Engineer: The site on this bacterial HotDog ACOT-type domain-containing protein puts nonpolar side chains beside glycines and a strand with accessible backbone. A binder has to cover the greasy surface while satisfying the polar groups it takes away from water. Ours is a 70-residue minibinder.

The target sequence: MSESNSRDETASHQSPEVETPRGVLAIRQVAMPANLNSGGNVFGGWLLAQMDLAGGITANDRAQGRVATVAITAMEFHLPVFAGDVLCCYADVTHVGTSSLTIHVQAWVHRRNGTDVDDLKVTEGDFVFVALEQDGSKRVVPQP

The starting binder: SEEEAYAEMILDVIAYFMRLARRTLERLDGIDSEEAEEFRKETEKFIAYLKEKEKSPGKVRRIADFPFLP

In silico complex, binder last:
């Protein structure tokens, strides 16, 4: 089987199976000019901040209270984000420990391409959160 | 180009992780325990890893295992 994805001009012959986002939409935002890096493209740190926010909102809802990010265990990068893209971050709770939550976050963009709008997965990653009491000490995650 | 935009995005991501790693080292400064020393060394290894990725950003598809202090 060829490495067709690394050579996009060789066209895939597989059946079109449209991938859809995993998880629940937590962040929807336009990539604005203020979020551009020195090269005129969307600042990667901004993208990661949006993904962290999406994970945090989802973890907060599941933990019924304050959480904090304690780790990013893996990040996969697929495509760049351009100014004007509509960023949509989806978050899925994949593991709940005693005081921790692991959230899988997928960043997708809606990108205008002429008269069409493309839906593209640009980045995804695993974020670990800890549930906290108001005083900052660890808190047990409530049962569902 | 898309290739250039991707490479620049990766460099920005690396810079973001580098800032987080350096803030972790600052928070560990002055803490004298085996756990803190081990975490400092892991964080310094991660910084070195990021510096290697920085050399060929267009080839980076994955960054893993960034330790945070709980």

Analyst: All structures and binding effects here are computed, and none is measured. The binder's first helix lies across target G44, L48, F77 and P80, while its C-terminal loop and short strand follow the target strand from F77 back toward A71.

Engineer: What does the binder mutation F66->N do in that short strand?

Analyst: Predicted binding is essentially unchanged. The phenylalanine only grazes target I72, and asparagine makes similarly faint contact with target A71, I72 and T73. The ring seems to bury little, so there is little to lose. The starting sequence remains the working design, the one each mutation is made in and compared with.

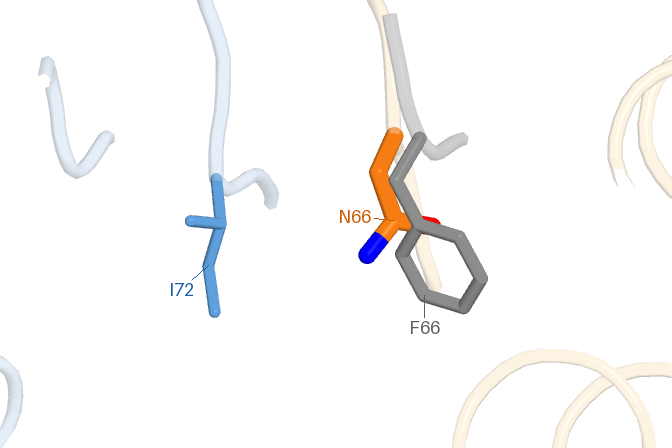
F66->N beside target I72, with the old side chain gray, the new one orange and target residues blue. These views use one predicted model apiece and draw its polar contacts as dashes; the text counts only contacts that most of the models share.

Engineer: And D65->M, in the loop just before it?

Analyst: That is predicted to be harmless, but no gain, so it is not kept. Aspartate's main chain hydrogen-bonds to the backbone of target T73, whereas methionine rests against target I72. A nonpolar contact may roughly repay the lost bond.

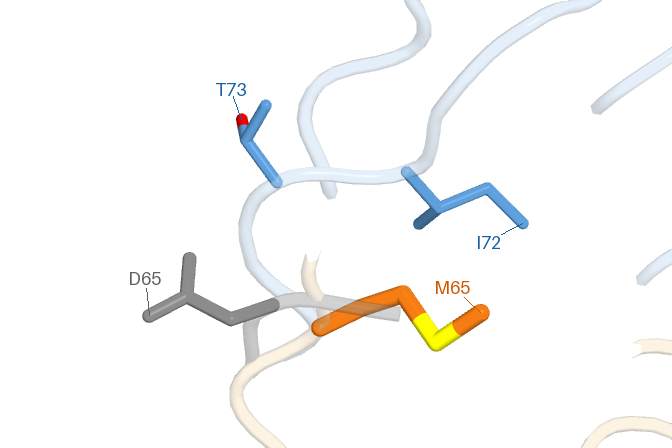
D65->M with target I72 and T73.

Engineer: How about E8->Q/F66->G/F68->E?

Analyst: Predicted binding is greatly reduced. Binder E8, in the first helix, starts with a hydrogen bond to target N41, while F66 skims target I72 and F68 leans on target A71. The mutant cannot be placed reliably, so its contacts are unknown. A flexible glycine and a new charge might unsettle the strand, but no single mutation can be blamed.

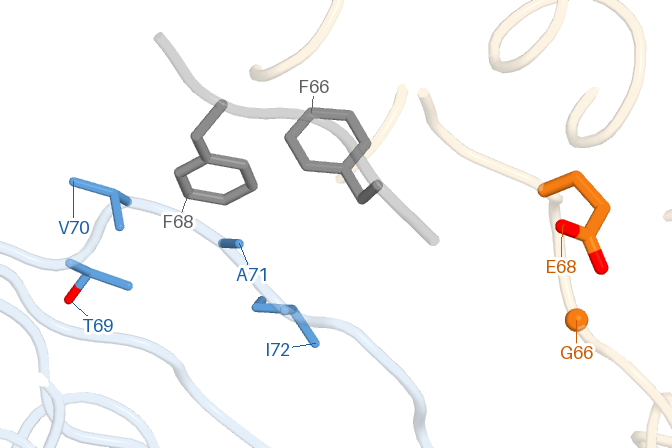
F66->G/F68->E laid onto the earlier design's pose, with target T69, V70, A71 and I72.

Engineer: What happens with larger side chains there, A64->I/F66->Y/F68->W?

Analyst: They are expected to hurt badly. Binder position 64 loses its light touch on target T73 and A74, and position 66 no longer stays near target I72. Tryptophan gives up the phenylalanine's contact with target A71 and merely brushes target V70. The combined bulk may keep this segment from lying along the target strand.

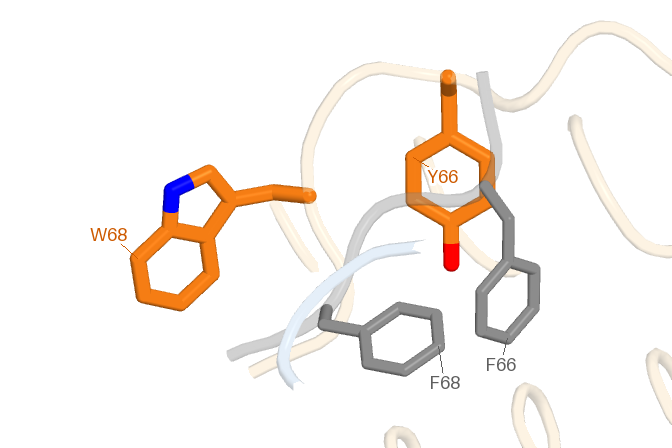
F68->W/F66->Y, with the old binder laid onto the new pose and no target residue near enough to draw.

Engineer: In the first helix, what about D12->E?

Analyst: It is predicted to impair binding. Aspartate fits against target F43 and G44, hydrogen-bonding to target N37 and the G44 backbone. Glutamate keeps only the contact with target F43. The charge is the same, so the likely problem is reach: an extra methylene carries the carboxylate out of position for those bonds.

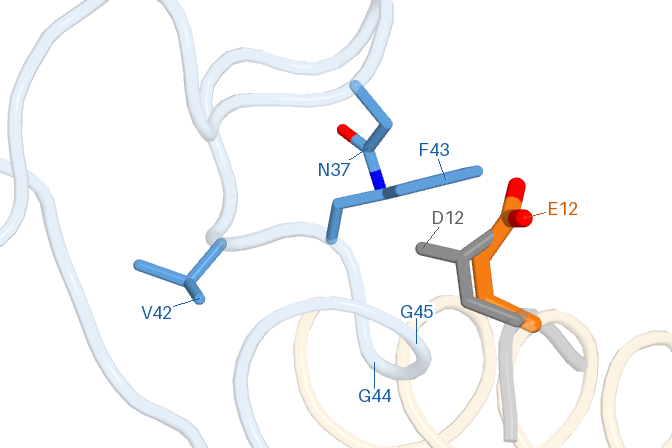
D12->E among target N37, V42, F43, G44 and G45.

Engineer: And that mutation as part of D12->E/I63->Y/L69->E?

Analyst: This design is predicted to be very harmful, and it has no dependable bound arrangement. Besides the aspartate, it replaces binder I63, which pairs with the backbone of target M75 and touches target F77, and binder L69, a loop residue just reaching target V70. D12->E is unfavorable alone, and the other mutations probably add to the damage in unknown shares.

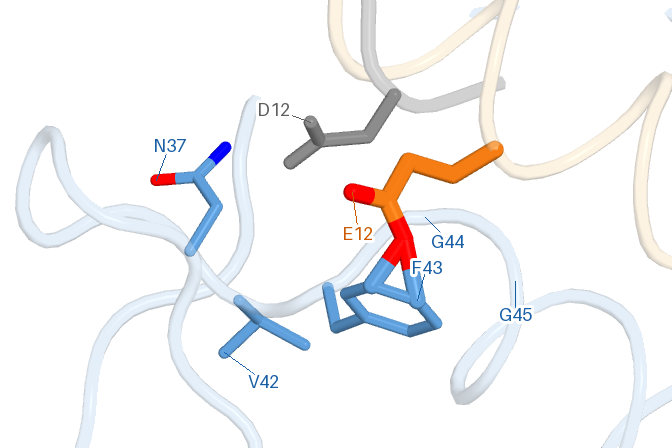
D12->E from this combination, with target N37, V42, F43, G44 and G45.

Engineer: What does E2->I do at the start of the helix?

Analyst: It leaves predicted binding about the same. Both side chains sit against target P80. Since a charged and a nonpolar residue serve equally, this peripheral contact appears undemanding. The working design keeps its glutamate.

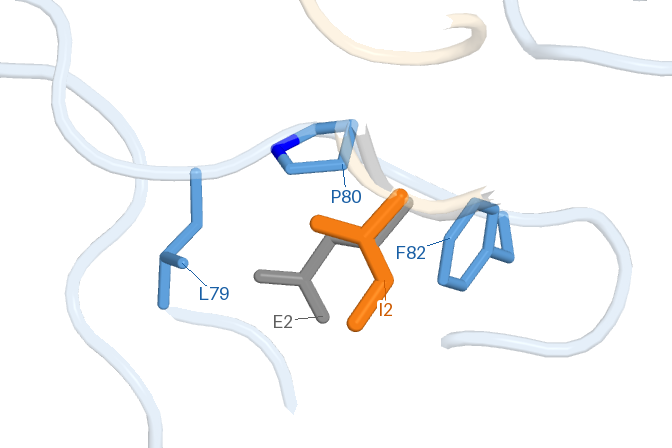
E2->I near target L79, P80 and F82.

Engineer: Further along the helix, I10->Q?

Analyst: Predicted binding is sharply reduced. Isoleucine lies against the ring of target F77, and with glutamine the binder has no trustworthy placement. Binder Y6, M9, V13 and I63 also gather around that ring, so a polar amide probably disrupts a shared hydrophobic cluster.

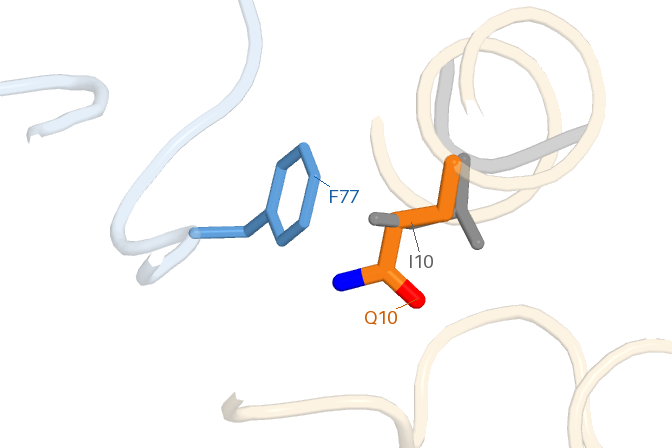
I10->Q beside target F77.

Engineer: What if a strand side chain is removed altogether, with F68->G?

Analyst: The mutation is predicted to be harmless. The ring's contact with target A71 dwindles to a slight touch on target V70 and A71. Meanwhile binder L69 gains a main-chain hydrogen bond with target V70, and binder R62 reaches target A74. These gains may offset the missing ring, but with no net benefit the glycine is not adopted.

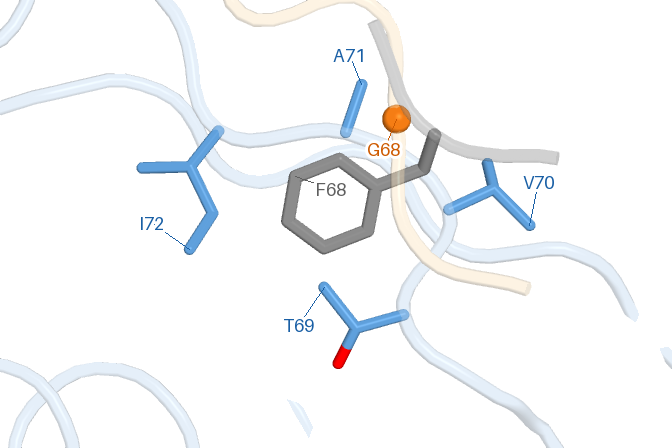
F68->G along target T69, V70, A71 and I72.

Engineer: How does T24->N/F46->I/F68->M fare?

Analyst: Predicted binding is improved, and this becomes the working design. Where phenylalanine meets target A71, methionine lies across target T69, V70 and I72, and its backbone hydrogen-bonds to that of V70. Binder D65 also settles against target T73 and bonds to the backbone of target A74. A flexible, unbranched side chain may let the strands fit more closely. Binder positions 24 and 46, in the first and second helices, make no lasting target contact before or after, but they could affect the fold, so the credit belongs to the set.

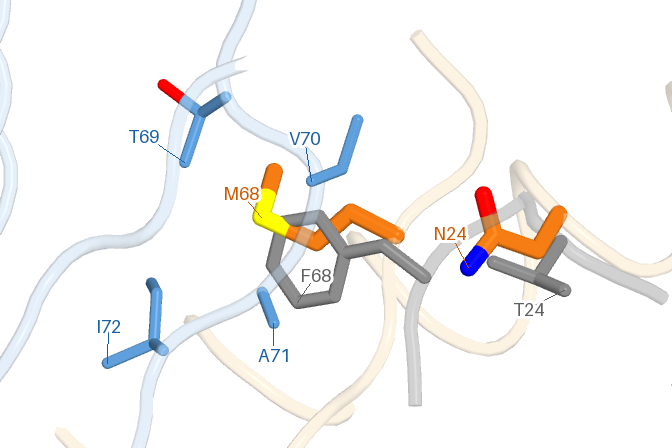
F68->M and T24->N, with target T69, V70, A71 and I72.

Engineer: From that working design, what about V13->N in the first helix?

Analyst: It is expected to hurt severely. Asparagine meets target G44, L48 and F77 just as valine does, but burying an amide on that nonpolar surface probably costs hydration without repayment. Elsewhere, binder E2 loses target P80, binder Y6 loses target L79, and binder D65 loses its bond to target A74.

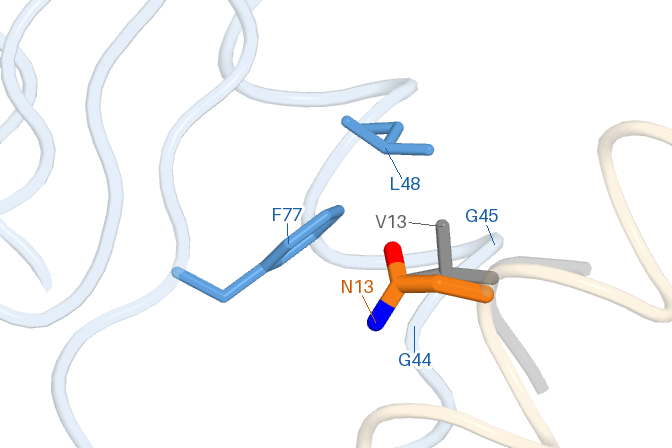
V13->N with target G44, G45, L48 and F77.

Engineer: And V13->Y?

Analyst: Predicted binding is reduced, though less than with asparagine. Tyrosine keeps valine's partners, adds target L47 and hydrogen-bonds to target T123. However, binder M9 comes away from target F77 and L79, and binder D65 loses its bond to target A74, although binder R62 gains contact there. The ring plausibly suits the greasy surface but is large enough to displace its neighbors. Valine stays.

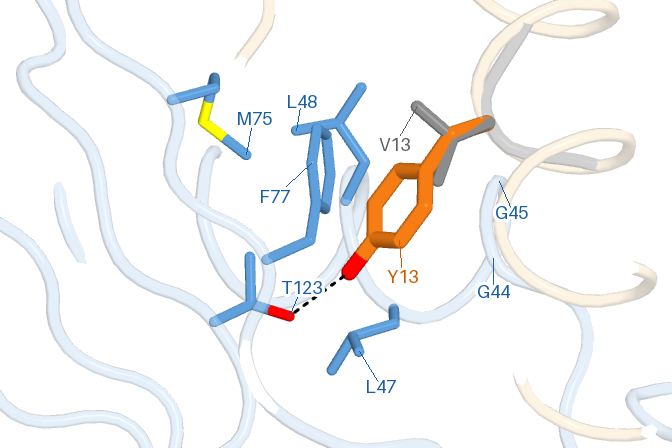
V13->Y among target G44, G45, L47, L48, M75, F77 and T123.

Engineer: What comes of E2->Y/E8->Q/D12->V, all in that helix?

Analyst: Together they are predicted to impair binding greatly. Tyrosine extends its contact from target P80 to L79 and F82, while binder position 8 trades contact with target N37 for a faint touch on N41. Valine still meets target G44 but loses the bond to its backbone and the contact with target F43. At target A74, binder D65's bond again gives way to contact from binder R62. Losing the aspartate at position 12 is a plausible cause, given D12->E, but this design does not isolate it.

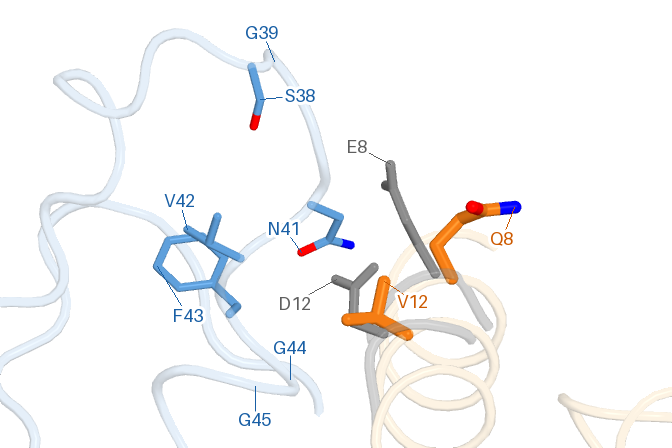
D12->V and E8->Q, with target S38, G39, N41, V42, F43, G44 and G45.

Engineer: How about I10->K/D12->W/P70->T?

Analyst: That combination is predicted to be very harmful, with no credible complex to inspect. In the working design, binder I10 touches target F77, D12 bonds to the target G44 backbone, and the terminal P70 rests on target V70. A charge in the nonpolar cluster and a bulky ring in place of the carboxylate are both reasonable suspects.

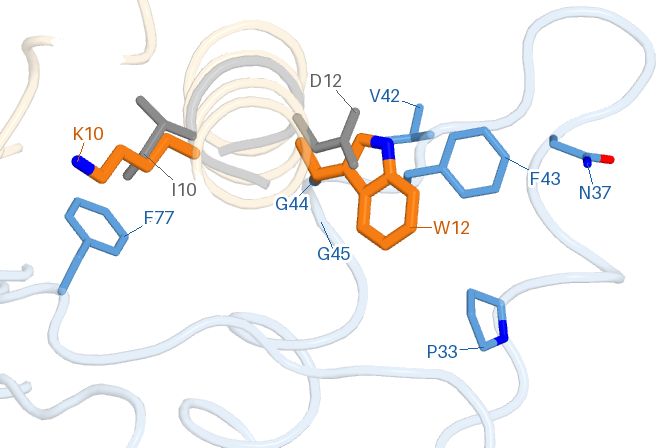
D12->W and I10->K, with target P33, N37, V42, F43, G44, G45 and F77.

Engineer: What does P67->K do in the binder's strand?

Analyst: It is predicted to improve binding, and it joins the working design. Proline and lysine both only skim target V70 and A71, and binder I63 loses its backbone bond with target M75, so the contacts do not explain the gain. Proline restricts the backbone and lacks an amide hydrogen, so replacing it might allow a more regular strand.

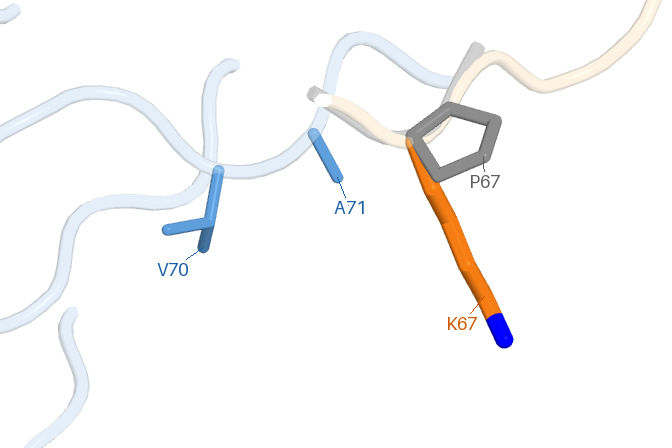
P67->K next to target V70 and A71.

Engineer: And R61->V/D65->S/L69->A, in the loops flanking that strand?

Analyst: Predicted binding is much reduced, so these are not kept. Binder R61's main-chain bond to target F77 fades to glancing contact with target M75, E76 and F77. Serine only brushes target I72 and T73, without aspartate's bond to target A74, and alanine loses leucine's slight touch on target T69. Binder I63 regains its bond with target M75, but binder P70 leaves target V70. The segment seems to loosen at several points, with no one mutation clearly responsible.

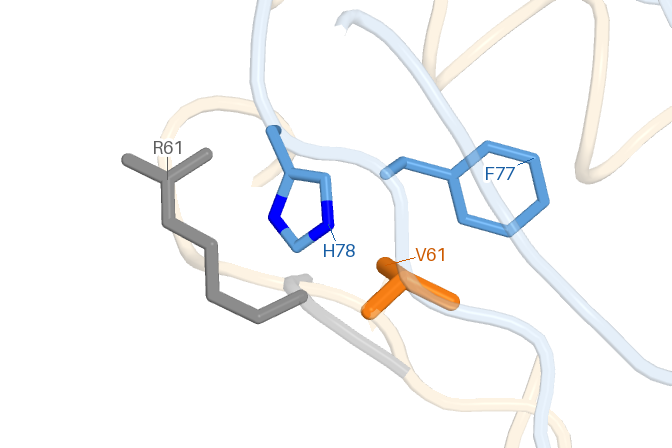
R61->V beside target F77 and H78.

Engineer: Which design comes out best overall?

Analyst: The one carrying T24->N/F46->I/P67->K/F68->M. Its predicted binding is greatly improved over the start, and its interface is modelled with confidence.

Its sequence: SEEEAYAEMILDVIAYFMRLARRNLERLDGIDSEEAEEFRKETEKIIAYLKEKEKSPGKVRRIADFKMLP

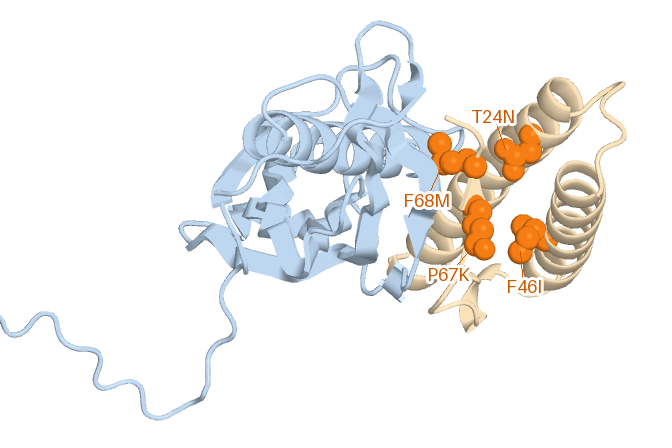
The whole final complex, with the target pale blue, the binder pale orange and side chains that differ from the start as orange spheres.

Engineer: So what does this target want from a binder?

Analyst: The predictions favor a helix with a largely nonpolar face. Binder Y6, M9, I10 and V13 surround target F77, and binder Y16 and F17 cover target L48. Of these, only positions 10 and 13 are tested by mutation: 10 favors hydrophobic isoleucine, and 13 a small nonpolar side chain. Binder position 12 favors aspartate, whose length appears suited to bonding with the target G44 backbone.

They also favor a tail that pairs with the target's main chain: binder R61 with target F77, binder F66 with target I72, and binder M68 with target V70. Methionine at binder position 68, alongside its companion mutations, and lysine in place of proline at 67 suit that arrangement. Binder positions 2, 65, 66 and 68 each tolerate a single change in the starting design.

The predictions argue against polar residues at binder positions 10 and 13, extra bulk at 13, a longer acid at 12, and enlarging or trimming several tail side chains at once.